Substitutions at the interface between a nanobody and a DUF1257 domain-containing protein

The target is a DUF1257 domain-containing protein from an unclassified Nostoc, and the binder is a nanobody of 121 residues. Both chains are numbered sequentially, so binder positions do not follow an antibody numbering scheme.

Target sequence: MSHFSQIAVKFKDQSCLVEALQRLGFYPQIHHKPVNLYGYQGDKREQVAHIVVPRNQISYDSNDLGFYWNGFEYECLISEFDQRWGQAARDKGLGSQFVPKLQEQY
Starting binder, the first baseline: QVQLVESGGGLVQPGGSLRLSCAASGITFSKYAAGWYRQAPGKQRELVARSLTTGSTFYADSVKGRFTISRDNDKSTVYLQMNSLKPEDTAVYYCNIASYDYDTGEFFESWGQGTQVTVSS

The two are predicted to dock like this:
Amino acid sequence: MSHFSQIAVKFKDQSCLVEALQRLGFYPQIHHKPVNLYGYQGDKREQVAHIVVPRNQISYDSNDLGFYWNGFEYECLISEFDQRWGQAARDKGLGSQFVPKLQEQY
Amino acid sequence: QVQLVESGGGLVQPGGSLRLSCAASGITFSKYAAGWYRQAPGKQRELVARSLTTGSTFYADSVKGRFTISRDNDKSTVYLQMNSLKPEDTAVYYCNIASYDYDTGEFFESWGQGTQVTVSS
Repeated sequence: MSHFSQIAVKFKDQSCLVEALQRLGFYPQIHHKPVNLYGYQGDKREQVAHIVVPRNQISYDSNDLGFYWNGFEYECLISEFDQRWGQAARDKGLGSQFVPKLQEQY
Repeated sequence: QVQLVESGGGLVQPGGSLRLSCAASGITFSKYAAGWYRQAPGKQRELVARSLTTGSTFYADSVKGRFTISRDNDKSTVYLQMNSLKPEDTAVYYCNIASYDYDTGEFFESWGQGTQVTVSS
């Protein structure tokens, strides 16, 4: 079963996070109020985020990538399936090195 | 209709250099981020370098100091200068362009068909 992992990433600056994502090939949507993430079947998930990379920027059968503002920093919401087994998502860079690389670009 | 044509690949000895080119047509090239990905047999495709419309660049750690991305908006072309090539650089190299319109929410991405780079003694 695919789940969203919620990862502390210590990002506080929206502009720096957006720039880092763009360097890695992702173009996030920014929401003042959090919106639900969508799963690989196009289904609405319970998880919400303020910054969302829609799954169509990753692949047809991928999940949304999200960043939730918790009041003091962003937390990364990323599909465990996309990181471990989703070939298309891993080819776009969402594998195990995604978070370290994003931190380096931040 | 968008077309991306890569060129400049080939066979080179370790320590050699190659310059990849990707010519774009059917778009206003200056509005697009452009980049290079590579895929070796049995491996995942990886991002090698990107040139953002802002002038910002990204390089994978494995190529920093050896590869340089550049672009010529007048020729609608992105380049990858590859120096000090190693056998580990052997892969098919793919050109990529992407843009996102924050006013309309439109995302666009396109890929070239790839050019083979082989580094072998």

All structures and binding outcomes described here are computed predictions; none has been measured in an assay.

1. The first mutant carries glutamate in place of Tyr100, in the CDR3 loop. Versus the baseline, it is predicted to bind far worse, and the baseline stands. Tyr100 lies against the target's Tyr27. With glutamate the model settles on no reliable placement, so no new contact can be described. A plausible reason is that a charged, non-aromatic side chain is a poor partner for the tyrosine ring.

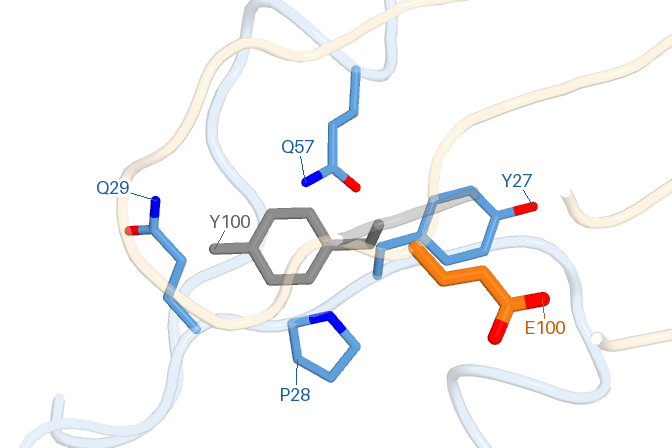
Glutamate in place of Tyr100, near target Tyr27, Pro28, Gln29 and Gln57; the old side chain is gray, the new one orange and the target's residues blue. Throughout, dashed lines are the polar contacts of just the one model drawn; the text counts only contacts that most of the models share.

2. The second mutant has serine in place of Thr57, in CDR2. It is predicted to show weaker binding than the baseline, which is kept. Thr57 only grazes the target's Arg23, and Ser57 makes no lasting contact at all. Elsewhere, the binder's Leu52 loses its packing on target Gln22, and its Ala98 loses Tyr27. Serine is smaller by one methyl group, which may account for the lost touch at position 57; the contacts do not explain the more distant losses.

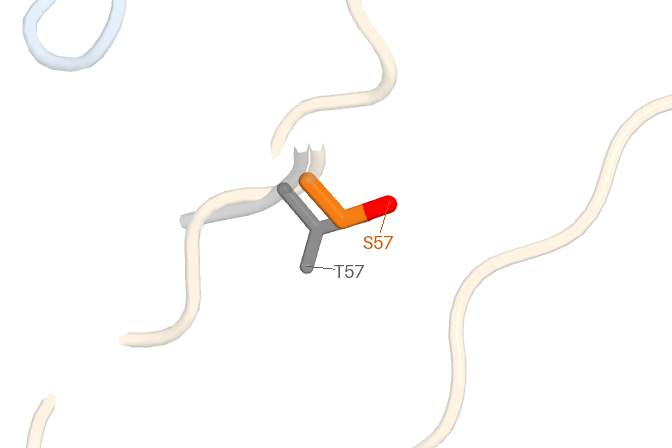
Serine in place of Thr57, with no target residue close enough to be drawn.

3. The third mutant returns to Tyr100, now with histidine in its place. Once this substitution is made, the binder is predicted to hold the target far more loosely, and the baseline is unchanged. The packing of Tyr100 on target Tyr27 has no dependable counterpart, because the mutant's pose is not predicted with confidence. Histidine retains an aromatic ring, but a smaller and more polar one than tyrosine's, and this may not suffice here.

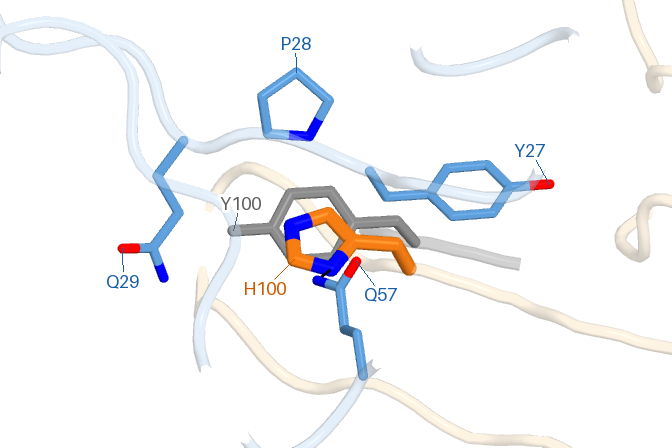
Histidine in place of Tyr100, with target Tyr27, Pro28, Gln29 and Gln57 drawn.

4. The fourth mutant combines proline in place of Ala33 in CDR1, asparagine in place of Thr54 and threonine in place of Ser56 in CDR2, and tyrosine in place of Phe108 in CDR3. All told, it is predicted to bind the target far more weakly, and none of the four is carried forward. In the baseline, Ser56 hydrogen-bonds to target Glu19 and Arg23, Ala33 brushes Tyr27, Thr54 brushes Glu19, and Phe108 has no lasting contact. The mutant's placement is too uncertain to show what replaces them. Proline restricts the backbone and may be disruptive, but the loss cannot be assigned to any one substitution.

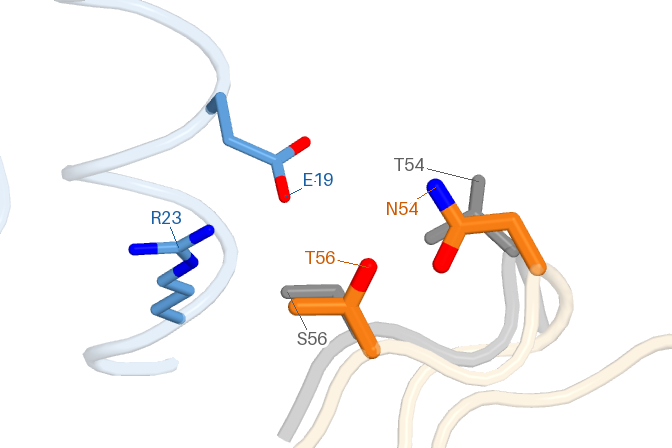
Threonine in place of Ser56 and asparagine in place of Thr54, laid onto the baseline's pose, with target Glu19 and Arg23.

5. The fifth mutant places methionine at Ser56 alone. Flagging methionine in place of Ser56: the mutant is probably far looser than the baseline, which remains in use. Ser56 hydrogen-bonds to Glu19 and Arg23, two charged target residues. The model finds no trustworthy pose for the mutant. Methionine is larger and cannot offer serine's hydrogen bonds, so it is likely a poor match for charged neighbours.

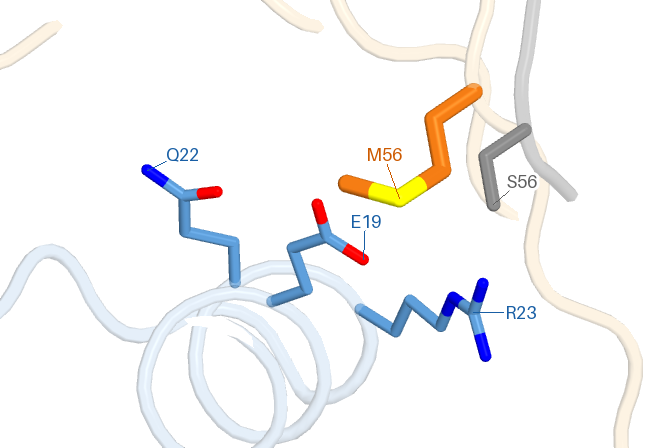
Methionine in place of Ser56, with target Glu19, Gln22 and Arg23.

6. The sixth mutant has phenylalanine in place of Tyr102, in CDR3. Versus the baseline, it is predicted to bind worse, and the baseline is retained. Tyr102 hydrogen-bonds to target Gln22; Phe102 merely skims Gln22 and Pro28. The substitution removes only a hydroxyl group, so the loss of that hydrogen bond is the likeliest explanation in this context.

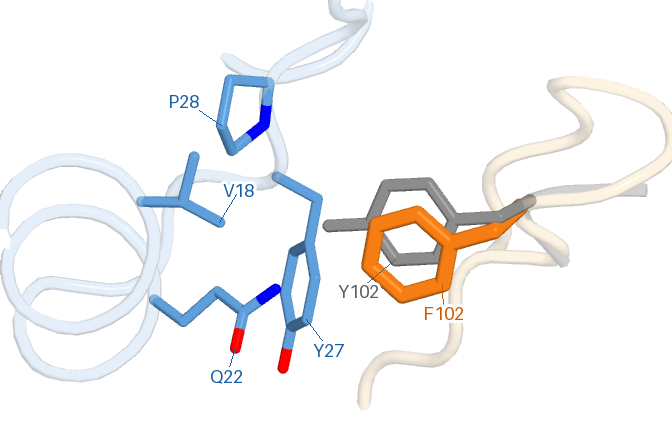
Phenylalanine in place of Tyr102, with target Val18, Gln22, Tyr27 and Pro28.

7. The seventh mutant takes leucine in place of Arg50, methionine in place of Leu52 and serine in place of Phe58, all in CDR2, with glycine in place of Phe107 in CDR3. It is predicted to show far weaker binding than the baseline, and all four are dropped. Arg50 hydrogen-bonds to the backbone of target Gln22 and to Tyr27, and packs on Gly25. Leu52 packs on Gln22 and Arg23, Phe58 on Arg23, Leu24 and Gln105, and Phe107 on Tyr27 and Gln57. No firm pose emerges for the mutant. Removing a positive charge and two aromatic rings at once probably costs a good deal, though the shares cannot be separated.

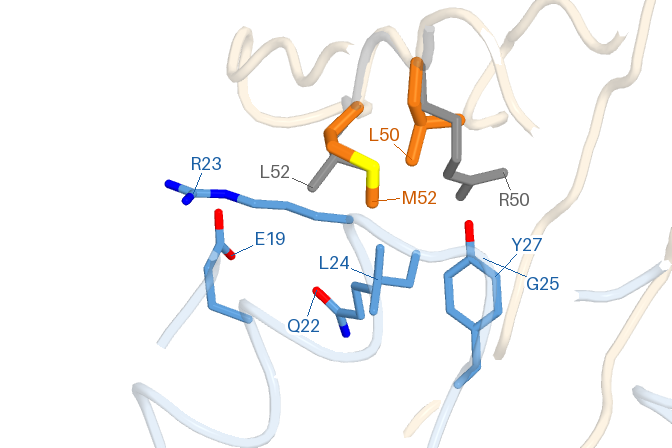
Leucine in place of Arg50 and methionine in place of Leu52, laid onto the baseline's pose, with target Glu19, Gln22, Arg23, Leu24, Gly25 and Tyr27.

8. The eighth mutant has asparagine in place of Ala98, at the start of CDR3. Once it is adopted, the binder is predicted to bind the target more tightly, and Asn98 passes into the new baseline. Ala98 only packs on target Tyr27; Asn98 keeps that packing and adds hydrogen bonds to Tyr27 from both its backbone and its side chain. Tyr100 now also reaches Gln57, and Tyr102 packs on Tyr27 and bonds to the backbone of Pro28. In exchange, Ser56 loses its hydrogen bonds to Glu19 and Arg23, and Leu52 its packing on Arg23. The polar amide, absent from alanine, probably accounts for the new side-chain bond.

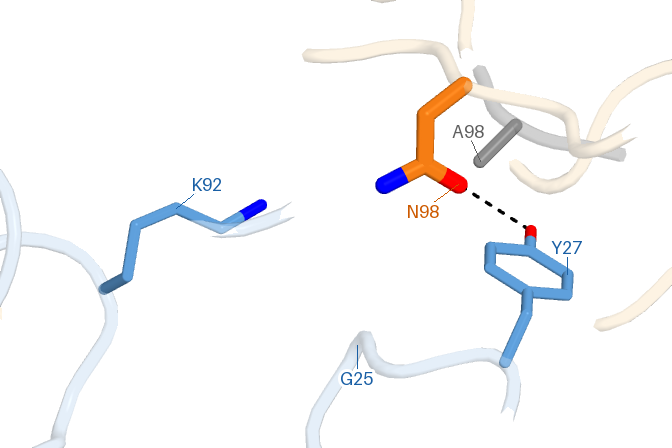
Asparagine in place of Ala98, with target Gly25, Tyr27 and Lys92.

9. The ninth mutant has tyrosine in place of Arg50. All told, it is predicted to bind the target far more weakly, so Arg50 stays. In the current baseline Arg50 hydrogen-bonds to the backbone of target Gln22 and Arg23 and packs on Gly25. With tyrosine, the complex has no pose worth interpreting. Tyrosine lacks arginine's charge and its several hydrogen-bonding groups, which may be what this stretch of backbone requires.

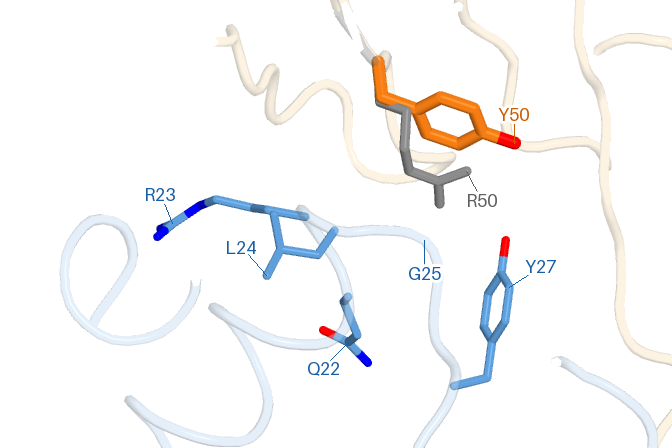
Tyrosine in place of Arg50, laid onto the baseline's pose, with target Gln22, Arg23, Leu24, Gly25 and Tyr27.

10. The tenth mutant has phenylalanine in place of Leu52. Flagging phenylalanine in place of Leu52: the mutant is probably far looser than the baseline, and it is set aside. Leu52 packs on target Gln22, which Phe52 scarcely meets. There are gains elsewhere: Glu46 forms a salt bridge with Lys101, and Glu109 packs on Lys92. Against these, Gln44 loses Arg90, Phe58 loses Leu24, and Asn98 loses its backbone hydrogen bond to Tyr27. The bulkier ring may simply fit this site poorly.

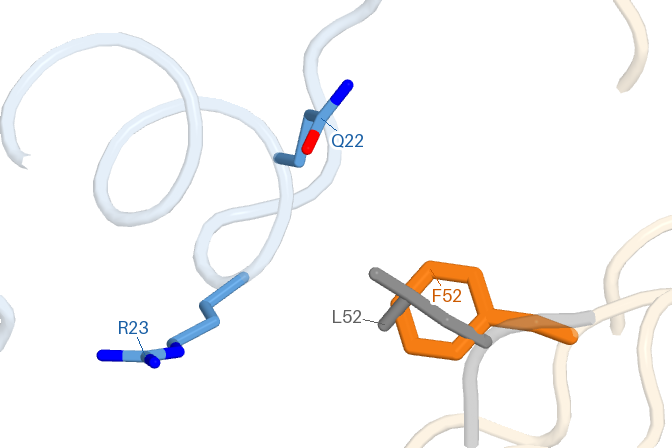
Phenylalanine in place of Leu52, with target Gln22 and Arg23.

11. The eleventh mutant combines glycine in place of Ser56, leucine in place of Phe58, serine in place of Tyr100 and alanine in place of Tyr102. Versus the baseline, it is predicted to bind far worse, and nothing is carried over. Ser56 now only touches Arg23, while Phe58 packs on Arg23, Leu24 and Gln105. Tyr100 packs on Tyr27, Gln29 and Gln57 and bonds to Gln29; Tyr102 packs on Tyr27 and bonds to the backbone of Pro28. The mutant yields no dependable pose. Losing three aromatic side chains together is a likely cause, but no single one can be blamed.

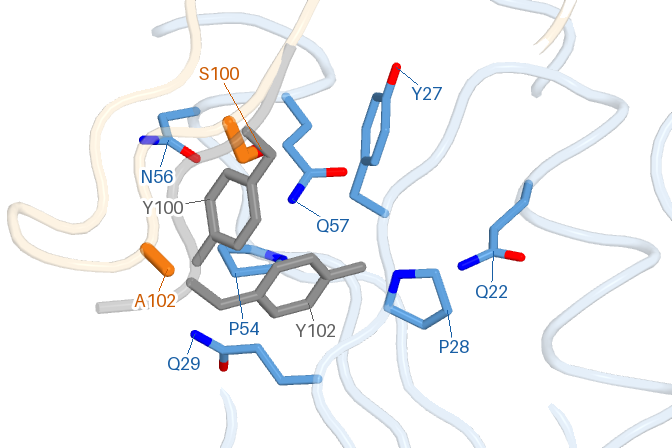
Serine in place of Tyr100 and alanine in place of Tyr102, laid onto the baseline's pose, with target Gln22, Tyr27, Pro28, Gln29, Pro54, Asn56 and Gln57.

12. The twelfth mutant has threonine in place of Phe107, in CDR3. It is predicted to show far weaker binding than the baseline, which is left as it is. Phe107 packs on target Tyr27, Asn56 and Gln57. No placement of the mutant is predicted firmly enough to list its contacts. Threonine is small and has no ring, so it probably cannot cover the same surface.

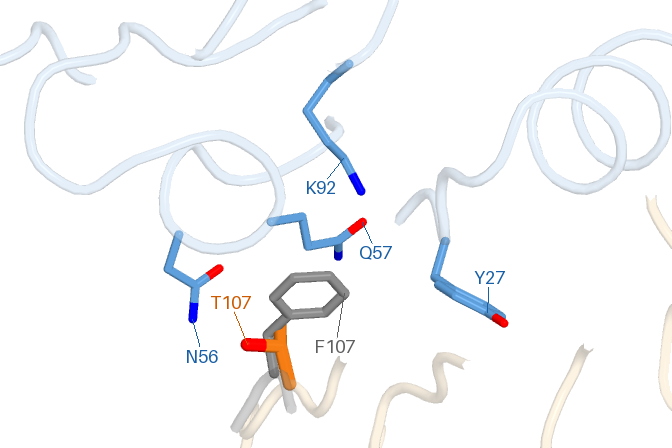
Threonine in place of Phe107, with target Tyr27, Asn56, Gln57 and Lys92.

13. The thirteenth mutant has tyrosine at the same position, in place of Phe107. Once it is adopted, the binder is predicted to bind the target more tightly, and Tyr107 joins Asn98 in the baseline. Tyr107 keeps the packing on Tyr27, Asn56 and Gln57 and adds a hydrogen bond to Lys92. Asn98 also gains a hydrogen bond to the backbone of Gly25. The natural inference is that the added hydroxyl helps while the aromatic ring is preserved.

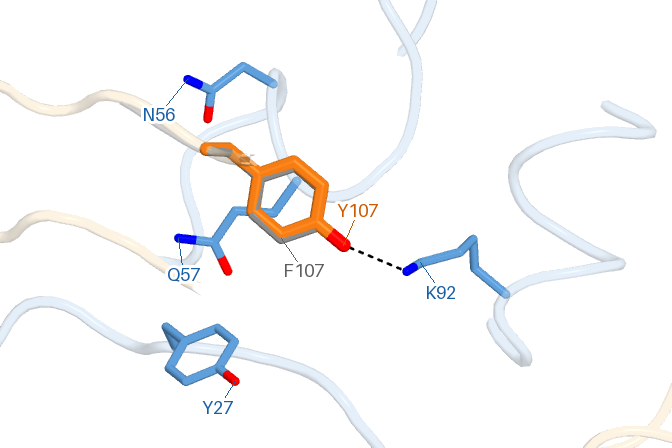
Tyrosine in place of Phe107, with target Tyr27, Asn56, Gln57 and Lys92.

14. The fourteenth mutant has glutamine in place of Tyr100. All told, it is predicted to bind the target far more weakly, and Tyr100 is kept. The tyrosine packs on target Tyr27 and Gln57 and hydrogen-bonds to Gln29. The mutant's pose is again unreliable. Glutamine can form hydrogen bonds but has no ring, which suggests that polarity alone does not replace tyrosine here.

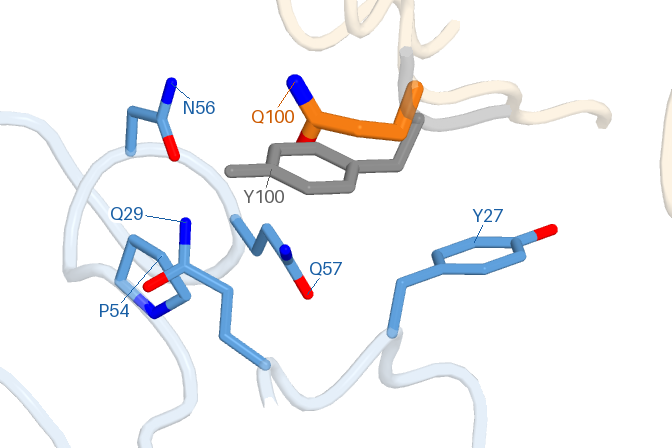
Glutamine in place of Tyr100, laid onto the baseline's pose, with target Tyr27, Gln29, Pro54, Asn56 and Gln57.

15. The fifteenth mutant repeats phenylalanine in place of Tyr102, now in the improved baseline. Flagging this substitution: the mutant is probably indistinguishable from the baseline, and it is not adopted. Tyr102 packs on Tyr27 and Gln29 and bonds to the backbone of Pro28. Phe102 gives up that bond but packs on all three residues. Ser56 regains a hydrogen bond to Glu19, while Tyr107 loses its packing on Tyr27. The retained ring may compensate for the missing hydroxyl in this context.

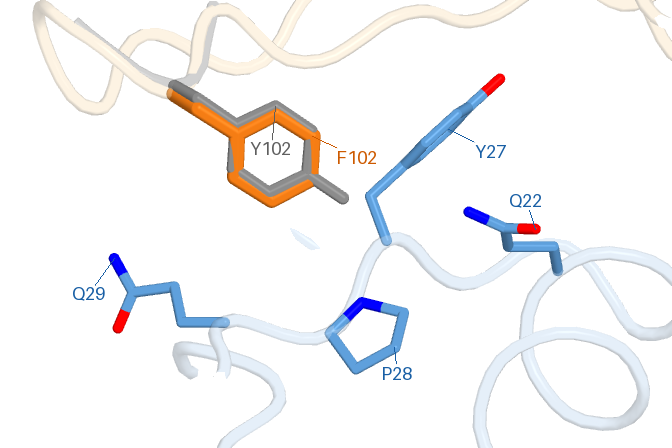
Phenylalanine in place of Tyr102, with target Gln22, Tyr27, Pro28 and Gln29.

16. The sixteenth mutant combines aspartate in place of Ser56 and tyrosine in place of Phe58 in CDR2 with threonine in place of Ser99 and asparagine in place of Gly105 in CDR3. Versus the baseline, it is predicted to bind better, and all four are carried forward. Asp56 exchanges serine's hydrogen bond to Arg23 for a salt bridge and packing on it. Tyr58 keeps the contacts of Phe58 with Arg23, Leu24 and Gln105, and Thr99 still only brushes Tyr27. Gly105 loses its backbone hydrogen bond to Asn56, while Asn105 bonds to Gln29. The pairing of opposite charges at position 56 is the clearest candidate for the gain, but the four are not tested apart.

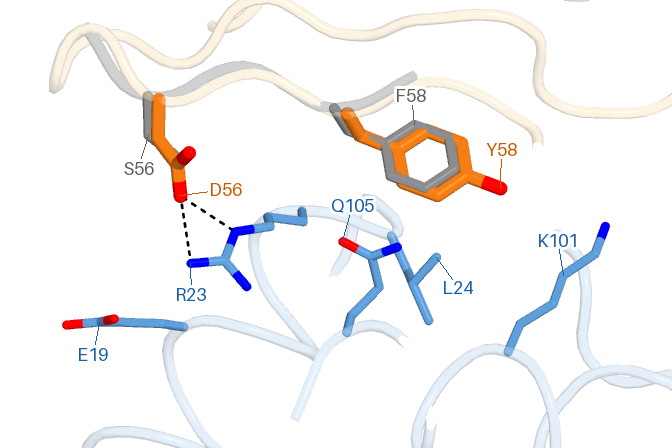
Tyrosine in place of Phe58 and aspartate in place of Ser56, with target Glu19, Arg23, Leu24, Lys101 and Gln105.

17. The seventeenth mutant combines threonine in place of Arg50, lysine in place of Asn98, isoleucine in place of Tyr100 and tyrosine in place of Glu109. It is predicted to show far weaker binding than the baseline, and all four are rejected. Thr50 only grazes Gln22 and Arg23, where Arg50 bonds to their backbone. Lys98 keeps a bond to the backbone of Gly25 but loses both to Tyr27; Ile100 loses the bond to Gln29; and Tyr109 loses the salt bridge with Lys92. Tyr102 gains contacts with Gln22 and Ile30 but gives up Tyr27 and Pro28. The lost polar and charged contacts probably matter, in unknown proportion.

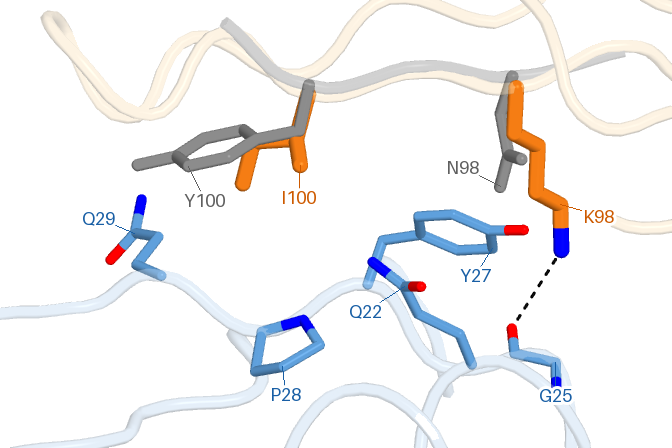
Isoleucine in place of Tyr100 and lysine in place of Asn98, the baseline binder laid onto the mutant's pose, with target Gln22, Gly25, Tyr27, Pro28 and Gln29.

The best design is therefore the sixteenth mutant, which carries Asp56, Tyr58, Asn98, Thr99, Asn105 and Tyr107. It is predicted to bind far better than the starting binder, and its modelled interface is confident.

Final binder: QVQLVESGGGLVQPGGSLRLSCAASGITFSKYAAGWYRQAPGKQRELVARSLTTGDTYYADSVKGRFTISRDNDKSTVYLQMNSLKPEDTAVYYCNINTYDYDTNEYFESWGQGTQVTVSS

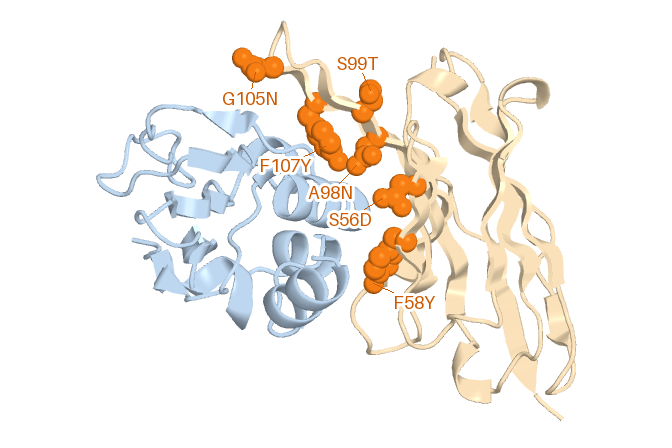
The whole final complex, with the target pale blue, the binder pale orange, and the side chains that differ from the start as orange spheres.

Taken together, the predictions favor a binder that surrounds the target's Tyr27 with aromatic and hydrogen-bonding side chains from CDR3. Position 100 should remain tyrosine: glutamate, histidine and glutamine are each predicted to be far worse when tried alone. Position 107 appears to need an aromatic ring, and tyrosine is favored over phenylalanine, plausibly through its bond to Lys92. Asparagine suits position 98 better than alanine in the model. Position 102 is more tolerant, since the predicted cost of phenylalanine depends on the rest of the design.

In CDR2, the predictions favor arginine at position 50, facing the backbone of Gln22 and Arg23, and leucine at position 52, where phenylalanine is disfavored. Position 56 lies beside Arg23 and appears to suit a small polar or acidic side chain; methionine is to be avoided. Aspartate there, and tyrosine at position 58, are supported only as part of a combination. Glu109, opposite Lys92, is best left acidic, though its replacement is never tested alone.